SlyA minibinder notebook: side-chain edits across a helical surface

The surface covered here is a greasy groove between helices, with charged residues along its rims. It belongs to the target, the transcriptional regulator SlyA from Bacillota, a member of a family of DNA-binding proteins. The binder is a 63-residue minibinder. Every structure and every binding outcome below is computed by a model; none has been measured at the bench.

Target sequence: MEEKVLIGFLIKQIHIAFETRCHKNLQRYNLTPSQMDVLLYLKKHEEDTLTQRDLETGLTLKNPTVTGLLNRLEEKGFITREQNLNDKRSKFIKMTDKSERVLEDAYLYIQELDAKMLNGISEEEQEQLFKHIYKILDNLK

Starting binder sequence: MKEIKKKLKKALKMDPEELEKFVEKSKDNPILYRLARFMLYISKNGSDRPYFVIVIMEIERID

In silico complex, binder last:
Amino acid sequence: MEEKVLIGFLIKQIHIAFETRCHKNLQRYNLTPSQMDVLLYLKKHEEDTLTQRDLETGLTLKNPTVTGLLNRLEEKGFITREQNLNDKRSKFIKMTDKSERVLEDAYLYIQELDAKMLNGISEEEQEQLFKHIYKILDNLK
Amino acid sequence: MKEIKKKLKKALKMDPEELEKFVEKSKDNPILYRLARFMLYISKNGSDRPYFVIVIMEIERID
Repeated sequence: MEEKVLIGFLIKQIHIAFETRCHKNLQRYNLTPSQMDVLLYLKKHEEDTLTQRDLETGLTLKNPTVTGLLNRLEEKGFITREQNLNDKRSKFIKMTDKSERVLEDAYLYIQELDAKMLNGISEEEQEQLFKHIYKILDNLK
Repeated sequence: MKEIKKKLKKALKMDPEELEKFVEKSKDNPILYRLARFMLYISKNGSDRPYFVIVIMEIERID
């Protein structure tokens, strides 16, 4: 008789497969994970006027690391820097249309991947699956 | 719809304790409740990048 597979191992394998696909998709946009994190932070704060110092604080990163990320993002056309007329030593960081389109494309990819995971499972079966998954989460609280 | 979007954008910046209260207040609105619970999960468990993309962009797509 075959040994039973631990549910925790299966959950880990599902997570790894999903994350690997999402990571691979970032490479199509010529983005590293850290560069994507910068874009997501800018989108989260799009109604604010952010400087490099704001990013250093919000991402808990050191100045040289953030400087490198911003330089590469600007080279690739994902951000622009605008002079702060009130403080010449700081610049405002803005997303470009290219960045906005990448976020939209990433969103659609993740939605399609998530839907693909449920292929062949009826809506009624999905309801029961979700109930059981939430129960498992509850048991670990 | 624009008010829902404003509430959700504000919720993106809340800490976990504030988010728990926001989730409870959001139960009567399915859109708010679904996204608020998702934000609370991310806030408590750290950011998995794909799910942060989902939350941010679902808010953006609200009419």

On the target, Phe18, Cys22, Pro33, Met36, Leu40, Leu103, Ala106, Tyr107 and Ile110 supply most of the greasy area. Lys43, Lys44 and His45 form a basic stretch, followed by the acidic loop residues Glu46, Glu47 and Asp48. Asp37 and Glu104 add further negative charge. The binder meets this surface mainly with its helix 4, residues 49 to 61. Val53, Ile54, Ile56 and Met57 lie against the greasy area, Arg49 pairs with target Asp37, Glu60 with Lys43, and Arg61 with Glu104. From helix 1, Lys9 and Lys13 reach the acidic loop.

Trial 1. The edits are K9G, P50W and E60Q. Predicted affinity shows a decline from the current lead, which here is the starting design. In helix 1, Lys9 forms salt bridges with target Glu46 and Glu47; Gly9 has no steady contact. At the start of helix 4, Trp50 gives up Phe18 but keeps Cys22 and Ile110 and adds His23 and Leu26. Further along, Gln60 replaces a salt bridge to Lys43 with a hydrogen bond. Losing charge pairs at both 9 and 60 may outweigh the wider contact of Trp50. The lead stays as it is.

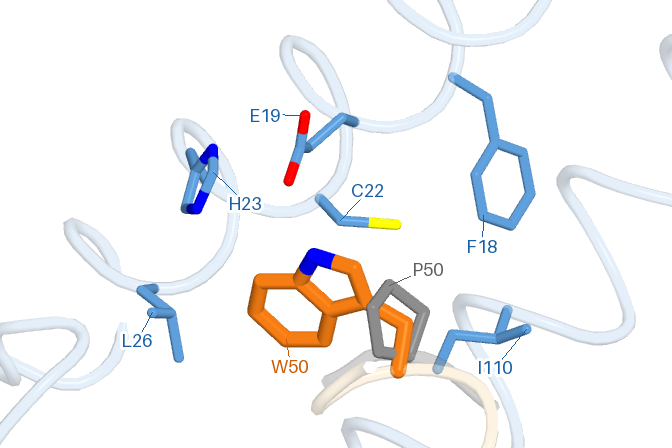
Close-up of P50W, with the old side chain in gray, the new one in orange and target residues Phe18, Glu19, Cys22, His23, Leu26 and Ile110 in blue. Each close-up shows one of several predicted models, with close polar atoms joined by dashes; only those that persist from model to model count as bonds in the text.

Trial 2. The edits are Y51G, V53I and R61H, all in helix 4. Carrying them, the binder is predicted to be improved in binding relative to the current lead. Tyr51 rests on target Phe18, and Gly51 gives that contact up. Ile53 touches the same residues as Val53: Leu40, Ala106, Tyr107 and Ile110. His61 stays against Tyr107 but has a hydrogen bond to Glu104 where Arg61 has a salt bridge. The contact list does not grow, so the gain is not obvious from it; the slightly larger Ile53 may fill the greasy area better. All three edits are carried forward.

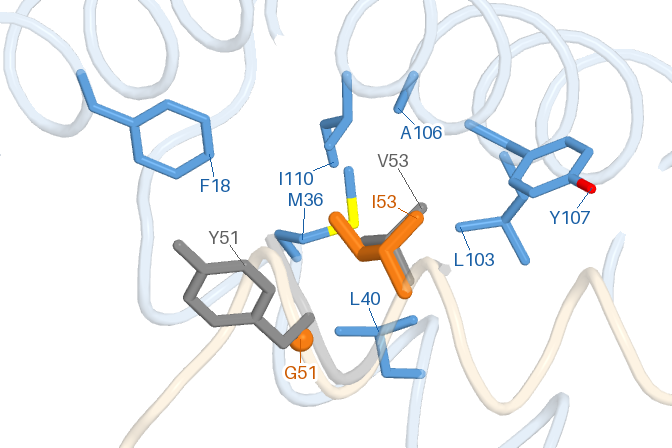
Close-up of V53I and Y51G, with target residues Phe18, Met36, Leu40, Leu103, Ala106, Tyr107 and Ile110.

Trial 3. The edits are M57Q, E58Q and E60K, near the end of helix 4. Together they leave what the model expects to be a weaker binder. Gln57 still covers Leu103 and Tyr107 and adds a hydrogen bond to Glu104, while Gln58 keeps the contact Glu58 has with Tyr107. The clear change is at 60, where Glu60 forms a salt bridge with target Lys43 and Lys60 sets a second positive charge beside it. That repulsion is a likely contributor, though the trial does not separate the three edits. None is kept.

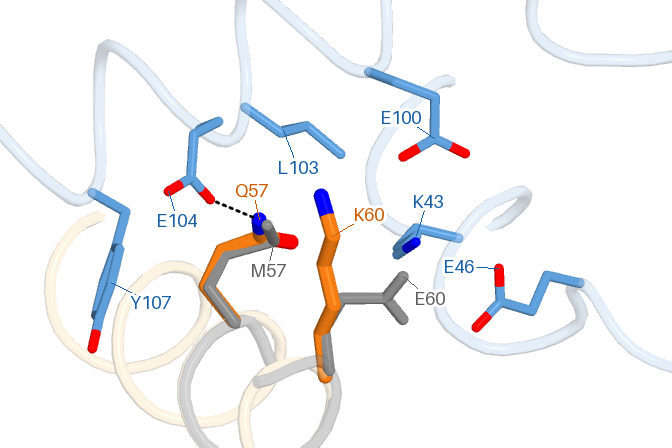
Close-up of M57Q and E60K, with target residues Lys43, Glu46, Glu100, Leu103, Glu104 and Tyr107.

Trial 4. The edits are R37K, in helix 3, and F52W, in helix 4. The predicted grip of this variant on the target tightens. Residue 37 has no steady target contact before or after the edit. Phe52 lies on target Leu40, whereas Trp52 only grazes Leu40 and Lys44. The modelled contacts therefore do not explain the gain, and neither edit can be credited alone. Both enter the current lead.

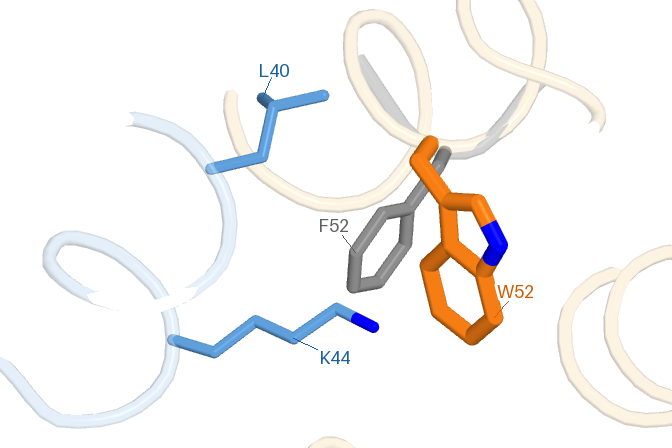
Close-up of F52W, with target residues Leu40 and Lys44.

Trial 5. The edits are P50Y and E58Q, both in helix 4. Predicted affinity shows no real departure from the current lead. Pro50 sits against Phe18 and Cys22. Tyr50 keeps Cys22, exchanges Phe18 for Leu26, and adds a hydrogen bond to the backbone of His23. Gln58 holds the same contact with Tyr107 as Glu58, but neighboring Ile54 loses its own contact with Tyr107. The gains and losses may roughly cancel. The lead is unchanged and keeps Pro50 and Glu58.

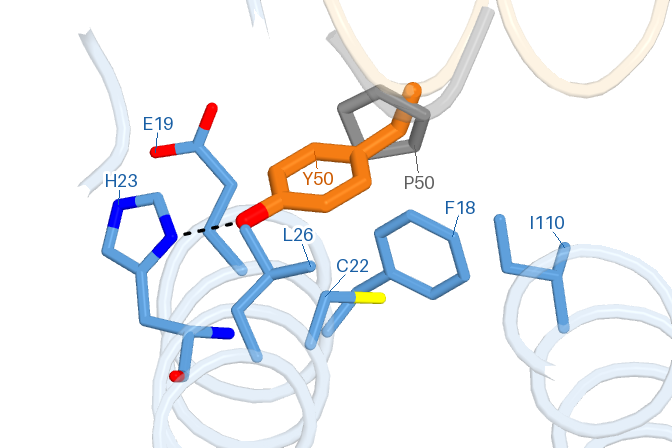
Close-up of P50Y, with target residues Phe18, Glu19, Cys22, His23, Leu26 and Ile110.

Trial 6. The edits are F38E and Y41M, in helix 3, and I54V, in helix 4. With them, the binder is predicted to be improved in binding relative to the current lead. Residue 38 has no steady target contact as either Phe or Glu. Tyr41 has none either, and Met41 only brushes Tyr134. Val54 covers the same Tyr107 and Ile110 as Ile54, with a slightly smaller side chain. So little changes at the interface that the contacts leave the gain unexplained. All three edits are carried forward.

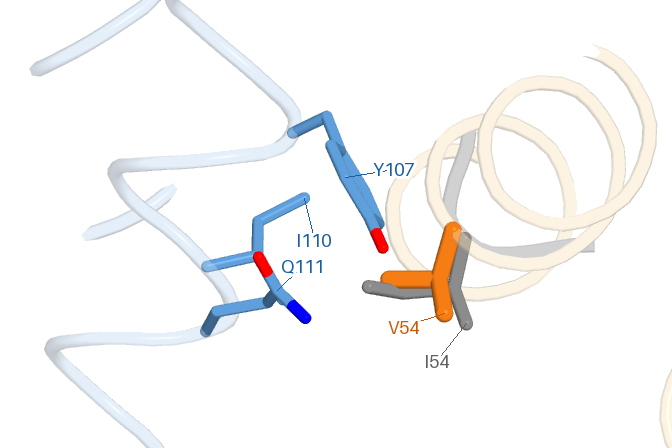
Close-up of I54V, with target residues Tyr107, Ile110 and Gln111.

Trial 7. The edits are L12N, in helix 1, and V54L and I56V, in helix 4. They leave a much weaker binder, by the model's estimate. Residue 12 grazes target Lys44 both before and after. Leu54 keeps Tyr107 and Ile110 and reaches Gln111 as well. Ile56 lies across Leu40, Lys43 and Lys44, but Val56 holds only Lys43, and Trp52 loses its contact with Lys44. The shorter Val56 probably covers too little here, although the edits are not tested apart. The lead stays.

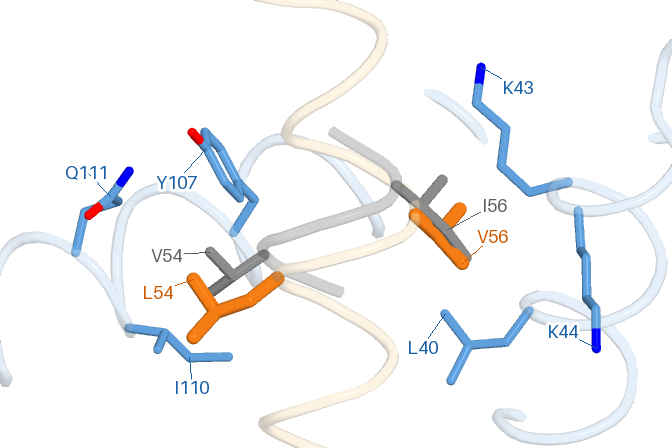
Close-up of V54L and I56V, with target residues Leu40, Lys43, Lys44, Tyr107, Ile110 and Gln111.

Trial 8. The edits are K13H, in helix 1, and P50G and I53F, in helix 4. The predicted grip of this variant loosens greatly. His13 still touches target His45 and adds Lys44, but the salt bridge from Lys13 to target Asp48 is gone. Gly50 has no side chain to lay on Phe18 and Cys22, and next to it Arg49 loses its hold on Pro33. Phe53 keeps every contact of Ile53 and adds Met36 and Leu103. The losses at 13 and 50 may outweigh that added greasy contact. No edit is kept.

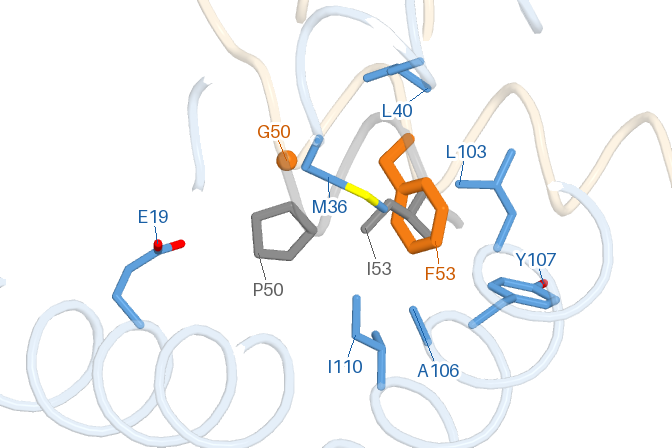
Close-up of I53F and P50G, with target residues Glu19, Met36, Leu40, Leu103, Ala106, Tyr107 and Ile110.

Trial 9. The edits are K13Q, in helix 1, and I56L and E58F, in helix 4. Predicted affinity shows a large decline from the current lead. Gln13 forms hydrogen bonds with His45 and the backbone of Lys44, in place of the salt bridge to target Asp48. Leu56 keeps Lys43 and Lys44 but leaves Leu40. Phe58 only grazes Tyr107, which Glu58 covers properly, and Trp52 loses Lys44. Part of the drop may come from losing the charge pair at 13, but three edits share it. The lead is unchanged.

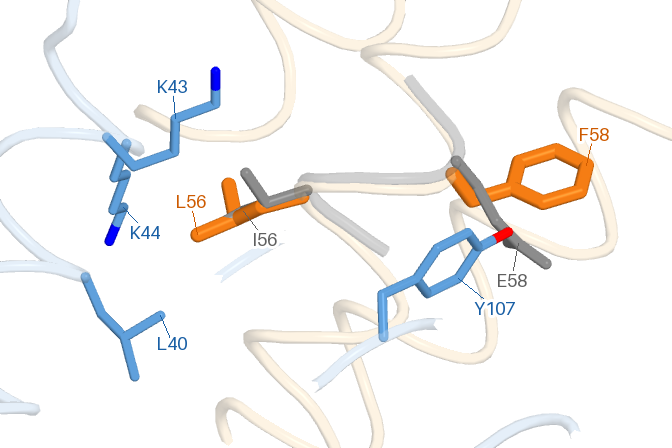
Close-up of I56L and E58F, with target residues Leu40, Lys43, Lys44 and Tyr107.

Trial 10. The edits are P50F, E60K and H61K, all in helix 4. Carrying them, the binder is predicted to be impaired in binding relative to the current lead. Phe50 moves off Phe18, keeps Cys22, and gains Glu19, His23 and Ile110. Lys61 stays on Tyr107 and makes a salt bridge with Glu104 where His61 has a hydrogen bond. Lys60 finds a salt bridge with Glu100 but faces target Lys43 with like charge. That clash, in place of an attraction, is a plausible cost. All three edits are dropped.

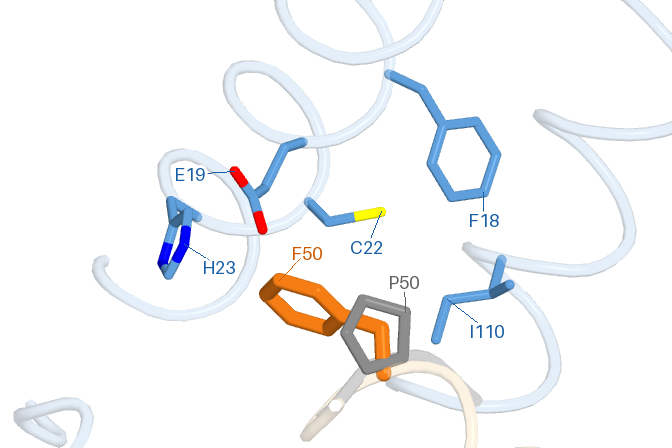
Close-up of P50F, with target residues Phe18, Glu19, Cys22, His23 and Ile110.

Trial 11. The edits are K13N, in helix 1, and V54W and M57W, in helix 4. They leave a far weaker binder in the model's ranking. Asn13 holds His45 but not the salt bridge to target Asp48. Trp54 keeps Tyr107 and Ile110 and adds Gln111, while Trp57 keeps Tyr107 and loses Leu103. Nearby, Glu58 and His61 both come away from Tyr107, and His61 also loses Glu104. Two large Trp side chains may crowd their neighbors off the target. The lead stays.

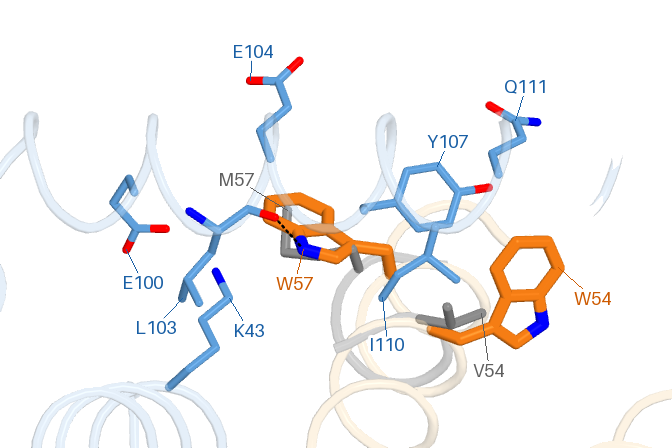
Close-up of M57W and V54W, with target residues Lys43, Glu100, Leu103, Glu104, Tyr107, Ile110 and Gln111.

Trial 12. The edits are K9A, in helix 1, and R49Q and P50S, in helix 4. The predicted grip of the variant loosens greatly. Ala9 makes no steady contact where Lys9 pairs with Glu46 and Glu47. Gln49 keeps the backbone of Pro33 and the side chain of Met36, but has only a hydrogen bond to Asp37 in place of a salt bridge. Ser50 exchanges Phe18 and Cys22 for a hydrogen bond to Glu19. Removing two positive charges that face acidic residues probably hurts. Nothing is carried forward.

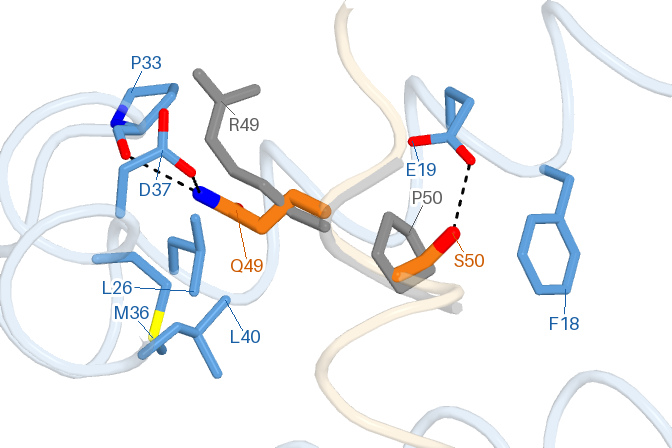
Close-up of R49Q and P50S, with target residues Phe18, Glu19, Leu26, Pro33, Met36, Asp37 and Leu40.

Trial 13. The edits are I56M and E58Y, both in helix 4. Predicted affinity shows a large decline from the current lead. Met56 touches the same Leu40, Lys43 and Lys44 as Ile56. Tyr58 only skims Tyr107, where Glu58 has a firm contact. That one visible loss looks too small to account for the size of the drop, so the contacts leave much of it unexplained. The lead keeps Ile56 and Glu58.

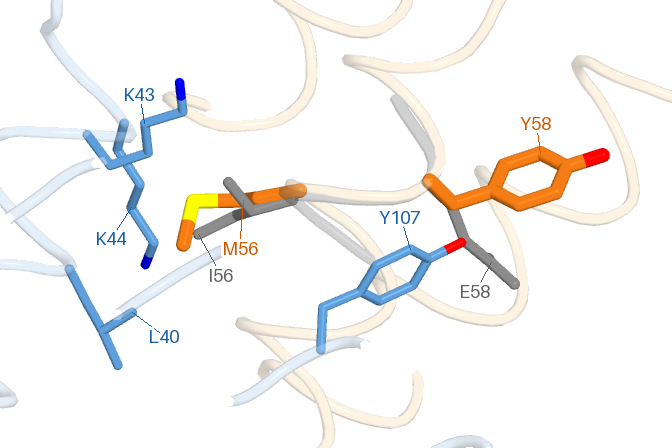
Close-up of I56M and E58Y, with target residues Leu40, Lys43, Lys44 and Tyr107.

Trial 14. The edits are W52F, I53V and H61K, all in helix 4. Carrying them, the binder is predicted to be badly impaired in binding relative to the current lead. Trp52 lies on Lys44; Phe52 merely grazes Leu40, and Ile56 loses Lys44 too. Val53 reaches the same four residues as Ile53. Lys61 keeps Tyr107 and gains a salt bridge with Glu104. Smaller side chains at 52 and 53 may cover the target less well, but the edits are not separated. The lead is unchanged.

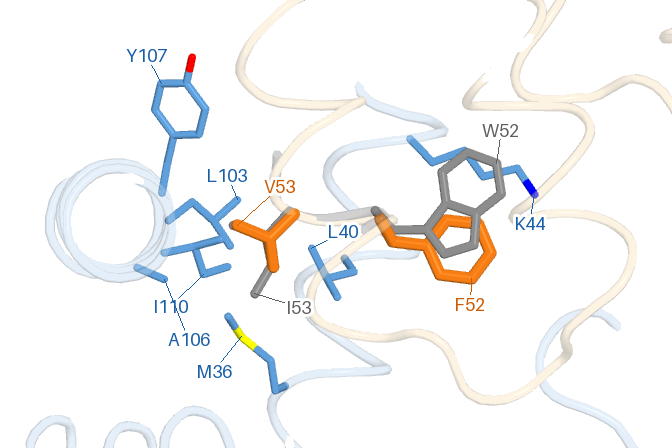
Close-up of I53V and W52F, with target residues Met36, Leu40, Lys44, Leu103, Ala106, Tyr107 and Ile110.

Trial 15. The edits are V54F, M57P and E60D, all in helix 4. They leave a far weaker binder, as predicted. The model does not settle on a reliable placement for this variant, so no new contacts can be read. What is at stake is clear from the lead: Val54 on Tyr107 and Ile110, Met57 on Leu103 and Tyr107, and Glu60 paired with Lys43. Proline inside a helix tends to break it, so Pro57 is a reasonable suspect, though not an isolated one. The lead stays.

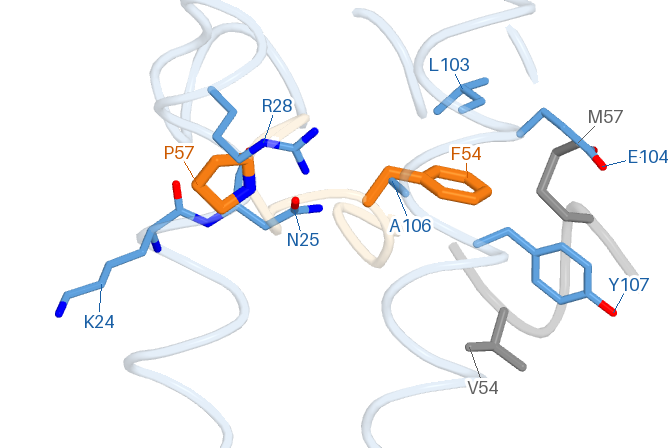
Close-up of V54F and M57P, with the variant laid onto the earlier design's pose and target residues Lys24, Asn25, Arg28, Leu103, Glu104, Ala106 and Tyr107.

Trial 16. The edits are K13E, in helix 1, and R49Y and M57V, in helix 4. The predicted grip of the variant neither tightens nor loosens to any real degree. Glu13 still touches His45 but now faces target Asp48 with like charge, and Lys9 loses Glu47. Tyr49 gives up the salt bridge to Asp37, keeps Pro33 and Met36, and gains Cys22, His23 and Leu26. Val57 holds the same Leu103 and Tyr107 as Met57. The broad contact of Tyr49 may offset the lost charge pairs. The lead is kept as it is.

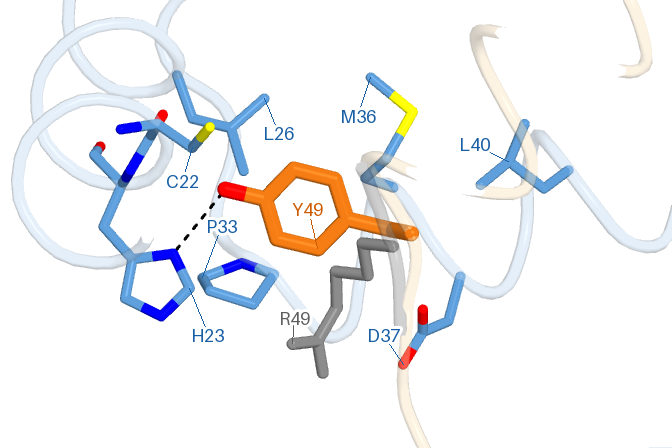
Close-up of R49Y, with target residues Cys22, His23, Leu26, Pro33, Met36, Asp37 and Leu40.

The best design overall is therefore the lead set in trial 6. It differs from the start by R37K, F38E, Y41M, Y51G, F52W, V53I, I54V and R61H, and is predicted to bind far better than the starting design.

Final binder sequence: MKEIKKKLKKALKMDPEELEKFVEKSKDNPILYRLAKEMLMISKNGSDRPGWIVVIMEIEHID

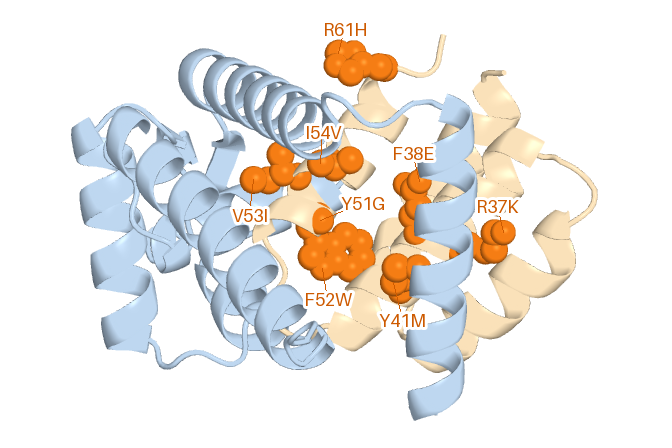
The whole final complex, with the target in pale blue, the binder in pale orange and the side chains that differ from the start as orange spheres.

What this target wants from a binder, as far as the predictions go, is a greasy helix face with charges matched at its edges. Positions 53, 54, 56 and 57 carry the center. The predictions favor Ile at 53, where both Phe and Val appear in much weaker variants, and Val at 54, where Leu, Trp and Phe do. Ile is favored at 56, since Val, Leu and Met all come with large losses. At 57, Met or perhaps Val serves; Gln, Trp and Pro are in losing sets. Trp at 52 is favored over Phe, for reasons the contacts do not show.

At the edges, keep Glu at 60 opposite Lys43 and avoid Lys there. Lys at 9 suits the acidic loop, and both uncharged replacements accompany losses. Arg at 49 pairs well with Asp37, though Tyr may substitute. Lys at 13 has a sensible partner in target Asp48, but the level result with Glu leaves its importance open. Pro or Tyr suits 50 better than Gly or Ser. At 58, Glu is a safer choice than Phe or Tyr, and at 61 His appears in the lead while Lys appears only in weaker variants.

Nearly all of these edits were tried in company, so each preference is a lead to test singly, not a settled rule.